# Minibinder design against a Planococcus DUF3168 domain-containing protein

Target sequence: MKEVEHLTTNLIPTVELQKAVYQKLSAHYTTYDLRPPNAQFPYILIGEDVTVDNLTKGDKRTTHNLTIHTFSQSTKSLESKTMNHLVKESLLNDLELSGFYVDLNKLSMMMTTKEEETDGAIHHGIIQFDITIREK

Starting binder: NEEEEEFEGNLRFLKFFLAILEEEIEDIDEDDDDDRDFYEKAQEVIDLIREFFENDGDDSEYVKEVVKLVRKFEQ

A model of the two together, with the target as the first chain:
Amino acid sequence: MKEVEHLTTNLIPTVELQKAVYQKLSAHYTTYDLRPPNAQFPYILIGEDVTVDNLTKGDKRTTHNLTIHTFSQSTKSLESKTMNHLVKESLLNDLELSGFYVDLNKLSMMMTTKEEETDGAIHHGIIQFDITIREK
Amino acid sequence: NEEEEEFEGNLRFLKFFLAILEEEIEDIDEDDDDDRDFYEKAQEVIDLIREFFENDGDDSEYVKEVVKLVRKFEQ
């Protein structure tokens, strides 16, 4: 059985997308892919990646609906809105993945909800992207 | 190029932040000490951003300093 050469890669779309997203977002705020029990505000949580294969035969494309969560505890919405802006800017501009072209990248939804808690209101931002990537 | 993209990103951030601050100060409670303190500090930042765009809006190095000061206020 022939060993796979270094120049041939077996990159996984969801893994490479998550790596790139993490690198971009962690430059701005503490970022998790799995929320720890003692997470401190503010932080970003990389949420679900709902993946759909392209229906065209022979095309190695996947479309990902990626959800990003932001969490801020403050009496003002300024921090939350700033976090959401920076998530949008970071992921819509110059997102690059090893081994893939990014064919489409758009914001599909952005909203904020407020949850009342004993220690003050929590602002929860939800930002969703549709990202289509294609194997190089 | 990368320097131009960074400059444009910084300009977009300042325009966004200015808009948010202007919205936030409209909804303050004048009888609340914390809201009055927020208003005074926010107004200083608003003035800083407006003066940048009026006088130094194409200064790609100074915009970095302005963004740094604005980020300190937000944090």

All structures and binding effects described here come from computation, and none has been measured in the laboratory.

## E74A

Binder residue E74, in helix 3, rests against the target's T82 and E79, whose negative charge it shares. Its replacement with alanine is predicted to be tolerated. A74 touches L78 and T82, and removing the like-charge pairing brings no apparent gain. The starting binder remains the best design so far.

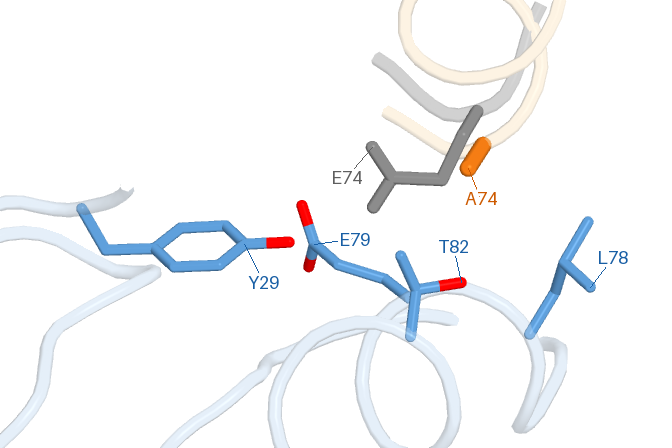
E74A near target Y29, L78, E79 and T82, with the old side chain gray, the new one orange and target residues blue. Dashes in these pictures mark polar contacts in a single prediction; the text counts only contacts that most of the models share.

## F16V

In binder helix 1, F16 lies against target K81, T82 and H85. Valine here is expected to enhance affinity, and the replacement is carried forward.

V16 sits on H85 and L86, and the surrounding contacts shift. Binder I20 reaches T82, while R12 meets L86 and changes its salt-bridge partner from E89 to D94. Binder E5 is no longer near the like-charged D94, and E24 loses its hydrogen bond to S77. The smaller side chain probably lets helix 1 settle more favorably against the target.

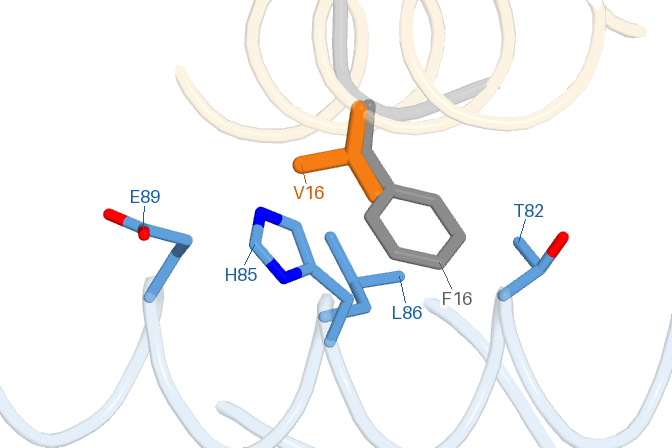
F16V with target T82, H85, L86 and E89, the old binder overlaid on the new pose.

## E4A

E4, near the start of binder helix 1, has no lasting contact with the target. With alanine in its place, the predicted effect is neutral. A4 also stays clear of the target, which likely explains the result, and E4 is retained.

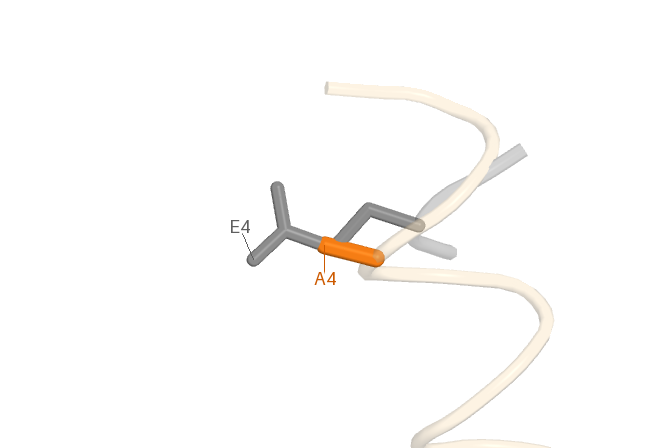
E4A, with no target residue close enough to draw.

## R12L

R12 of binder helix 1 lies along target L86, E89 and S90 and forms a salt bridge with D94. Leucine is predicted to be advantageous, making this the best design so far. L12 touches the same L86, E89 and S90 without the salt bridge. A compact nonpolar side chain beside L86 seems to be worth more than an ion pair that must compete with water.

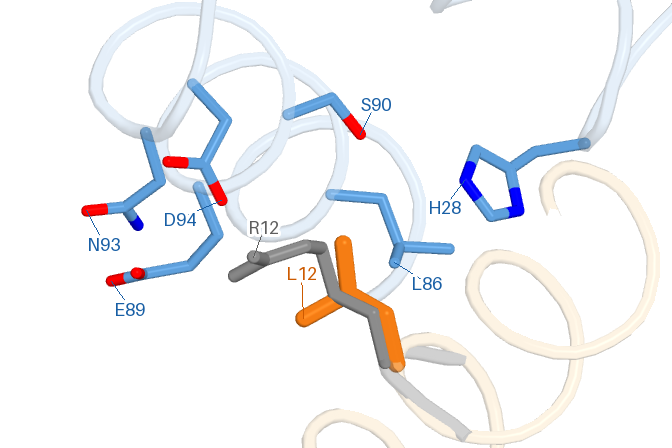
R12L among target H28, L86, E89, S90, N93 and D94.

## R71K

From helix 3, binder R71 donates a hydrogen bond to the backbone of target H28. Lysine is expected to reduce affinity, so arginine stays. K71 keeps both the positive charge and the hydrogen bond, leaving the loss unexplained by the contacts. Arginine's longer reach and flat guanidinium group may fit the site better.

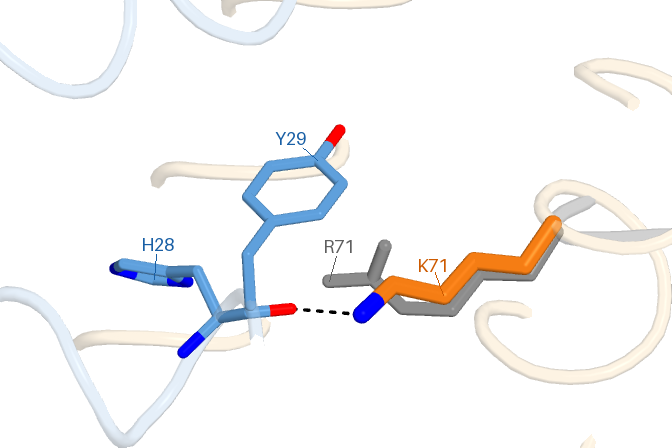
R71K beside target H28 and Y29.

## L21F

L21, in binder helix 1, leans on target L78. The predicted effect of phenylalanine is neutral, and the design is not adopted.

Despite its size, F21 only grazes L78. Binder V16 picks up T82, and E24 gains a hydrogen bond to S77 and packing against K81. Meanwhile, F13 loses T82, and E74 loses its contact with E79 and a hydrogen bond to Y29. These shifts may roughly cancel.

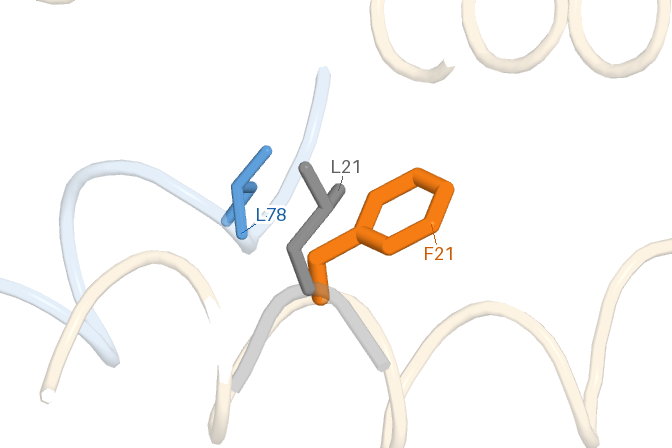
L21F next to target L78.

## F38W

Binder F38 extends from helix 2 to meet K76 in a target loop. Tryptophan is predicted to be tolerated. W38 meets the same lysine and finds no further partner, suggesting that either ring covers it adequately. F38 is kept.

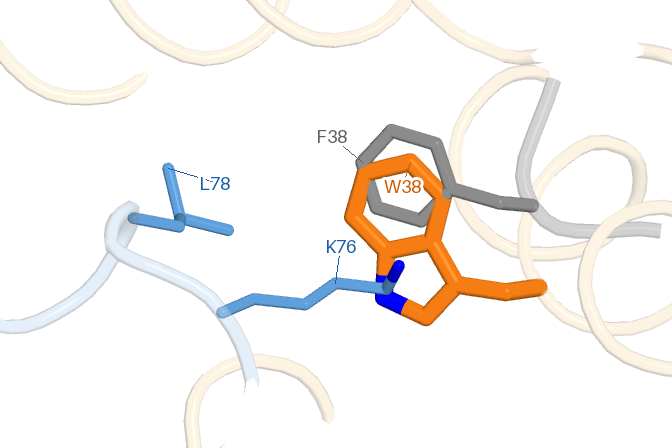
F38W with target K76 and L78.

## E74D

In the best design so far, binder E74 hydrogen-bonds to target Y29 and lies against both Y29 and the like-charged E79. Shortening it to aspartate is expected to leave affinity essentially unchanged, and glutamate stays. D74 remains beside E79 but no longer reaches Y29, while binder F13 loses T82. The bond from position 74 to Y29 therefore appears dispensable.

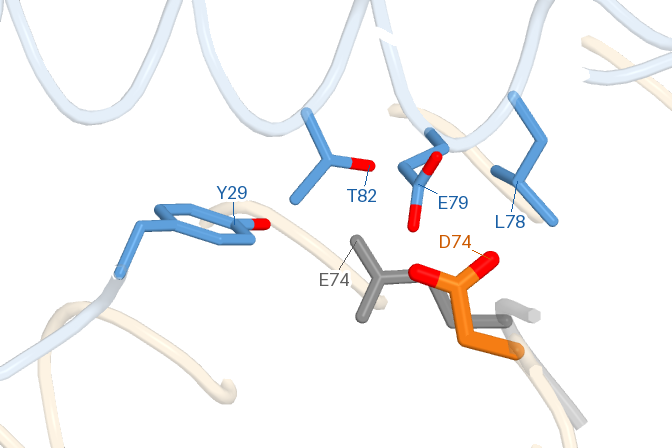
E74D near target Y29, L78, E79 and T82.

## F73L

F73, in binder helix 3, presses against target L78. Replacement with leucine is predicted to be tolerated, though it is not carried forward. L73 makes only glancing contact with L78, but binder F38 now reaches that residue and E74 meets T82. These neighbors may make up for the missing ring.

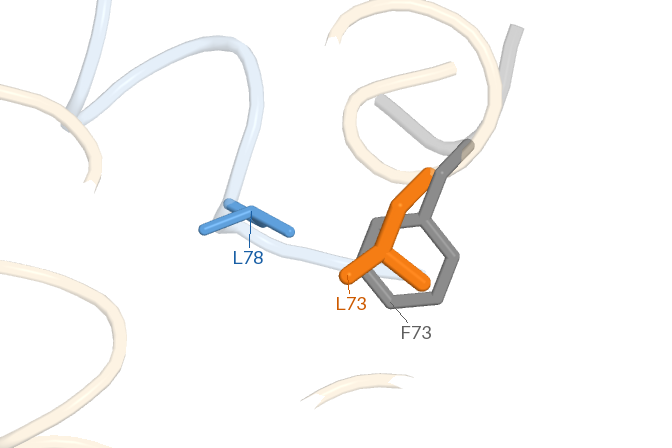
F73L beside target L78.

## L12H

Binder L12, which rests on target L86, E89 and S90, becomes histidine in this design. The predicted effect is strongly negative, and leucine is retained. H12 touches H28 and L86 and hydrogen-bonds to E89, while binder E24 gains packing against K81. As with arginine, a polar interaction seems a poor substitute for leucine's nonpolar fit, and the rigid ring may be especially awkward here.

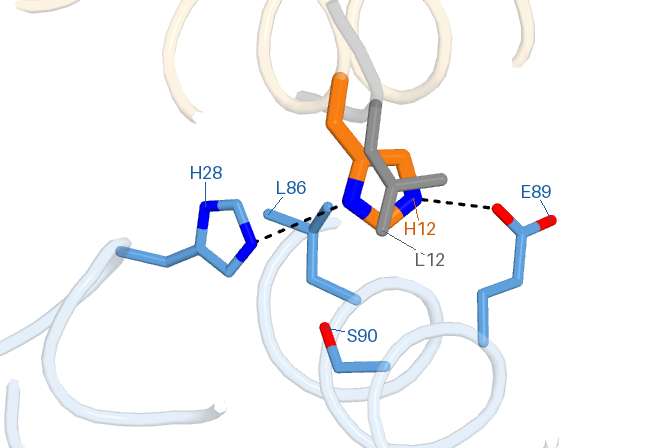
L12H among target H28, L86, E89 and S90.

## I20Q

I20 of binder helix 1 covers target K81, T82 and H85. Glutamine is expected to have little effect on affinity, and I20 stays. Q20 keeps K81 and H85 but gives up T82. Binder V16 gains T82 as F13 loses it, and E24 loses a salt bridge with K81. The polar surroundings may explain why an amide is acceptable here.

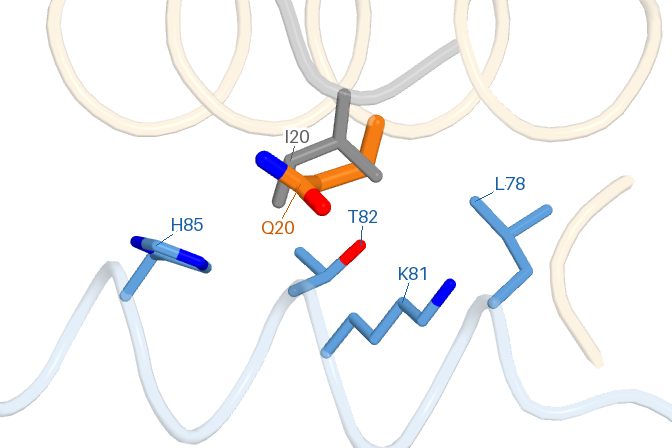
I20Q with target L78, K81, T82 and H85.

## F17R

Binder F17, in helix 1, sits on target L78 and T82. Arginine is predicted to be severely damaging and is discarded. R17 still touches both residues and adds a hydrogen bond to T82, while binder V16 gains T82 and L12 loses S90. The likely cost is putting a charge against the nonpolar L78 in place of an aromatic ring, which the hydrogen bond does not repay.

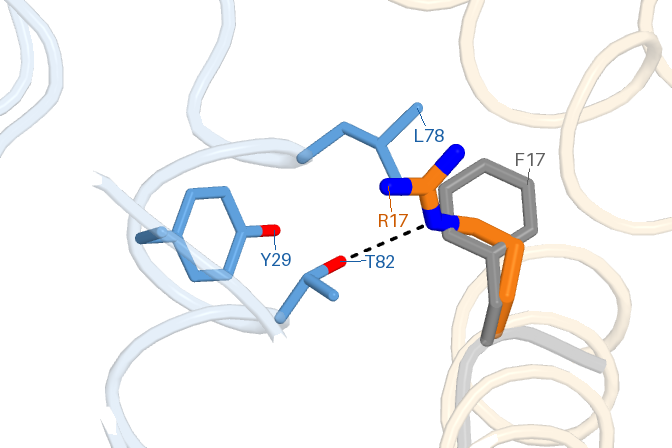
F17R near target Y29, L78 and T82.

## I28L

Binder I28 lies in a loop and makes no persistent contact with the target. For leucine, the predicted effect is neutral. L28 is likewise off the interface, as might be expected from so conservative a replacement, and the best design so far keeps isoleucine.

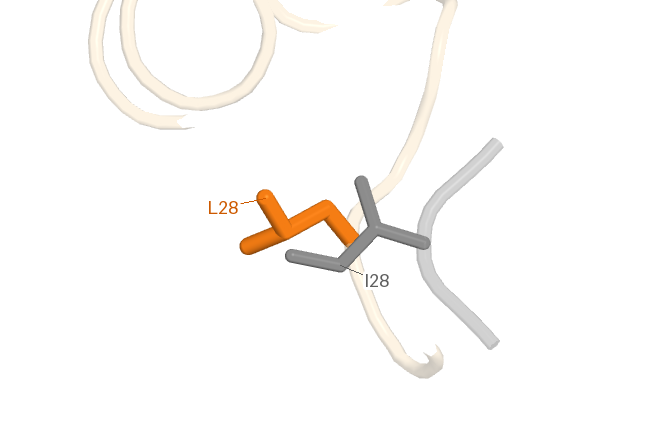
I28L, with no target residue near enough to show.

## E74Q

This design replaces binder E74, the partner of target Y29 and neighbor of E79, with uncharged glutamine. It is expected to reduce affinity and is set aside. Q74 touches E79 and hydrogen-bonds to T82 instead of Y29. The contacts offer no clear explanation: aspartate also loses Y29, and alanine, in the starting binder, also lacks the charge, yet both are predicted to be tolerated.

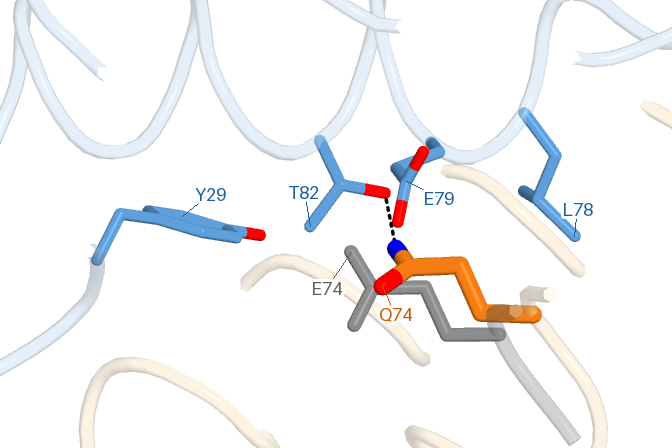
E74Q with target Y29, L78, E79 and T82.

## F13Q

F13, in binder helix 1, contacts target T82 and L86. Glutamine is predicted to be damaging, so F13 remains. Q13 keeps L86, leaves T82 and forms hydrogen bonds to H28 and Y29, while binder R71 comes to rest on Y29. The new polar contacts apparently cannot replace the burial of a large aromatic side chain.

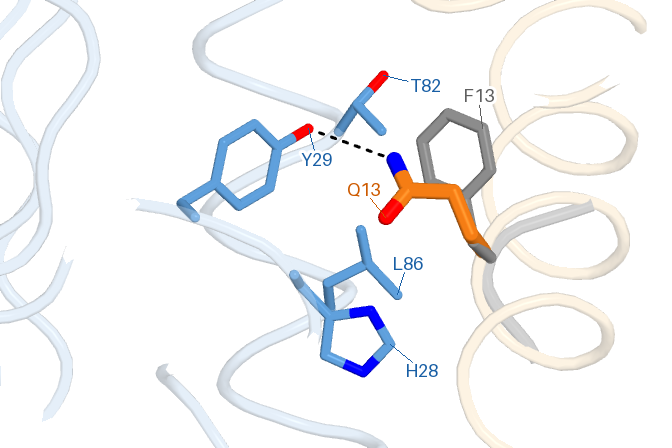
F13Q among target H28, Y29, T82 and L86.

## V16R

Binder V16 nestles against target H85 and L86. Arginine is expected to reduce affinity sharply, and valine is kept. The model cannot place this binder reliably on the target, so no new contacts can be assigned. Since valine also outperforms phenylalanine, the site probably has little room for a long side chain, particularly a charged one.

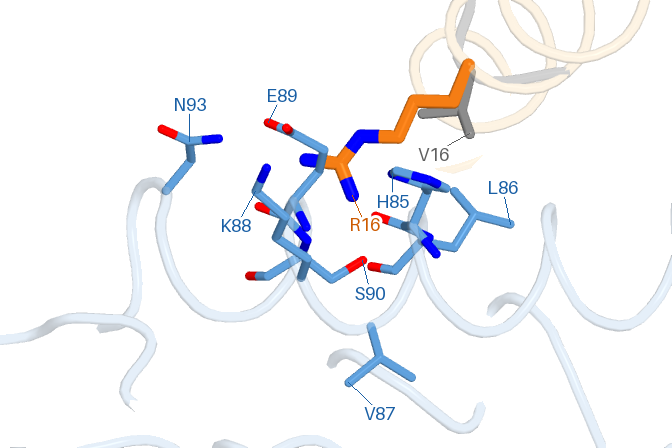
V16R overlaid on the earlier design's pose, with target H85, L86, V87, K88, E89, S90 and N93.

## G9N

G9, in binder helix 1, just brushes target H28. With asparagine, the predicted effect is positive, and this becomes the best design so far. N9 lies against A27 and H28. Binder R71 gains a hydrogen bond to Y29, while L12 loses S90. The added side chain likely fills space that glycine leaves empty, and it may also steady the helix.

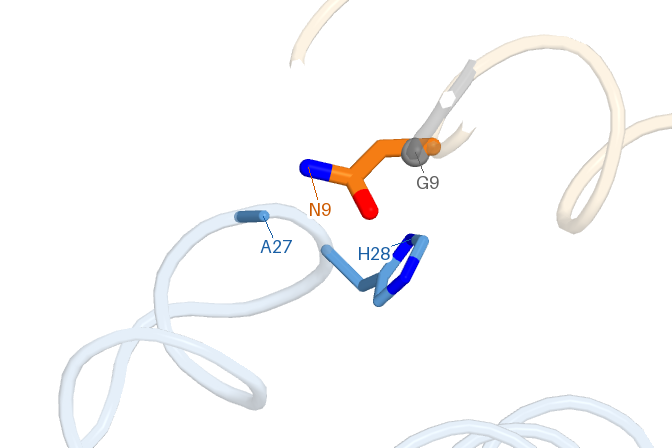
G9N beside target A27 and H28.

## F73L with N9 present

Binder F73, which contacts target L78, is again replaced with leucine, now in the design carrying N9. Affinity is expected to stay about the same, and F73 is retained. L73 scarcely reaches L78, binder E74 gains T82, and R71 loses its hydrogen bond to Y29. Close packing from position 73 again seems optional, perhaps because other binder residues also cover L78.

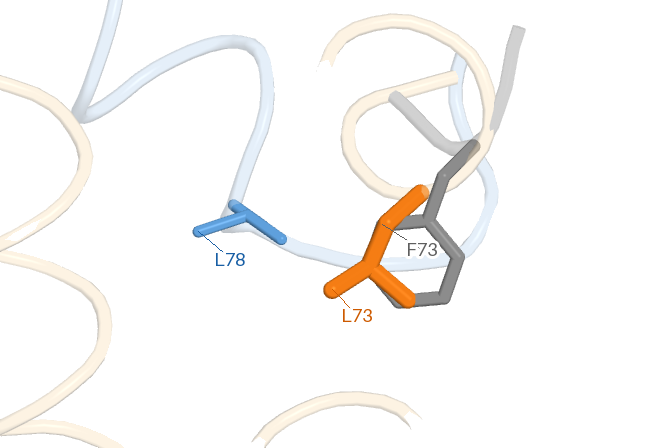
F73L next to target L78.

## F13W

Here binder F13, lying on target T82 and L86, is enlarged to tryptophan. The replacement is predicted to be tolerated and is not adopted. W13 touches H28 and L86 and hydrogen-bonds to Y29, while binder R71 loses its own bond to Y29. Tryptophan and glutamine both leave T82, so their different outcomes suggest that aromatic bulk matters more than that particular contact.

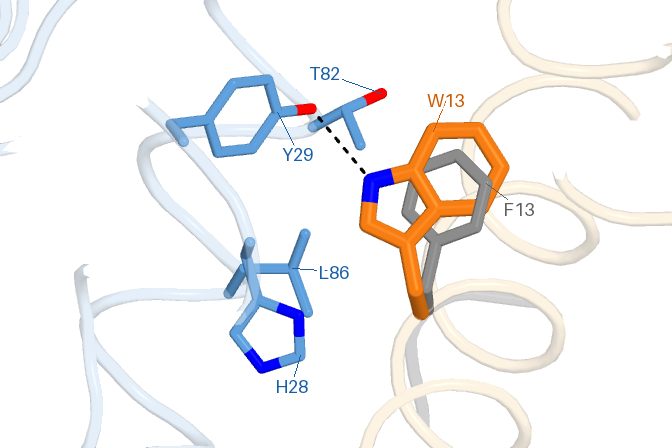
F13W with target H28, Y29, T82 and L86.

## Final design

The best design overall combines F16V, R12L and G9N. It is predicted to bind far better than the starting binder, and its interface is modelled with confidence.

Final binder: NEEEEEFENNLLFLKVFLAILEEEIEDIDEDDDDDRDFYEKAQEVIDLIREFFENDGDDSEYVKEVVKLVRKFEQ

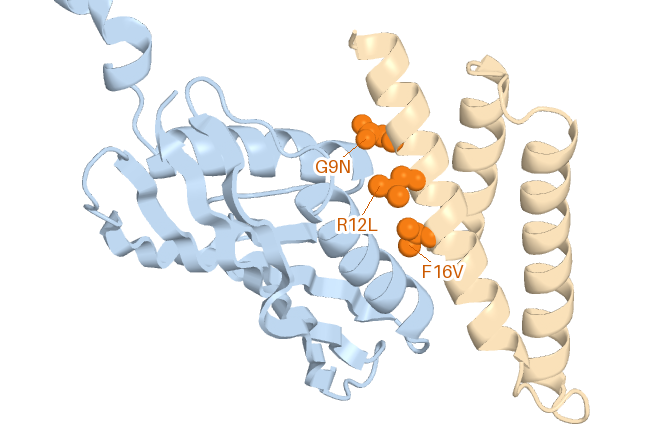
The final complex, with the target pale blue, the binder pale orange and side chains that differ from the start as orange spheres.

## What this target wants from a binder

The predictions favor a nonpolar face on binder helix 1, laid along the target helix that carries L78, T82, H85 and L86. Binder position 12 does best with leucine against L86, and position 16 with a small hydrophobe such as valine against H85 and L86. Position 13 favors an aromatic, either phenylalanine or tryptophan, and position 17 favors phenylalanine over arginine against L78 and T82.

Around target A27, H28 and Y29, the predictions prefer asparagine to glycine at binder position 9 and arginine to lysine at 71. Binder positions 20, 21, 38 and 73 also touch the target but accept the alternatives tested, as do 4 and 28 away from the interface. Position 74 accepts glutamate, aspartate or alanine, and removing its charge near target E79 brings no predicted gain.

The replacements to avoid, by these predictions, are above all histidine at 12 and arginine at 16 or 17, followed by glutamine at 13 or 74. At positions 12, 13 and 17, new hydrogen bonds do not make up for the loss of a well-fitted nonpolar side chain.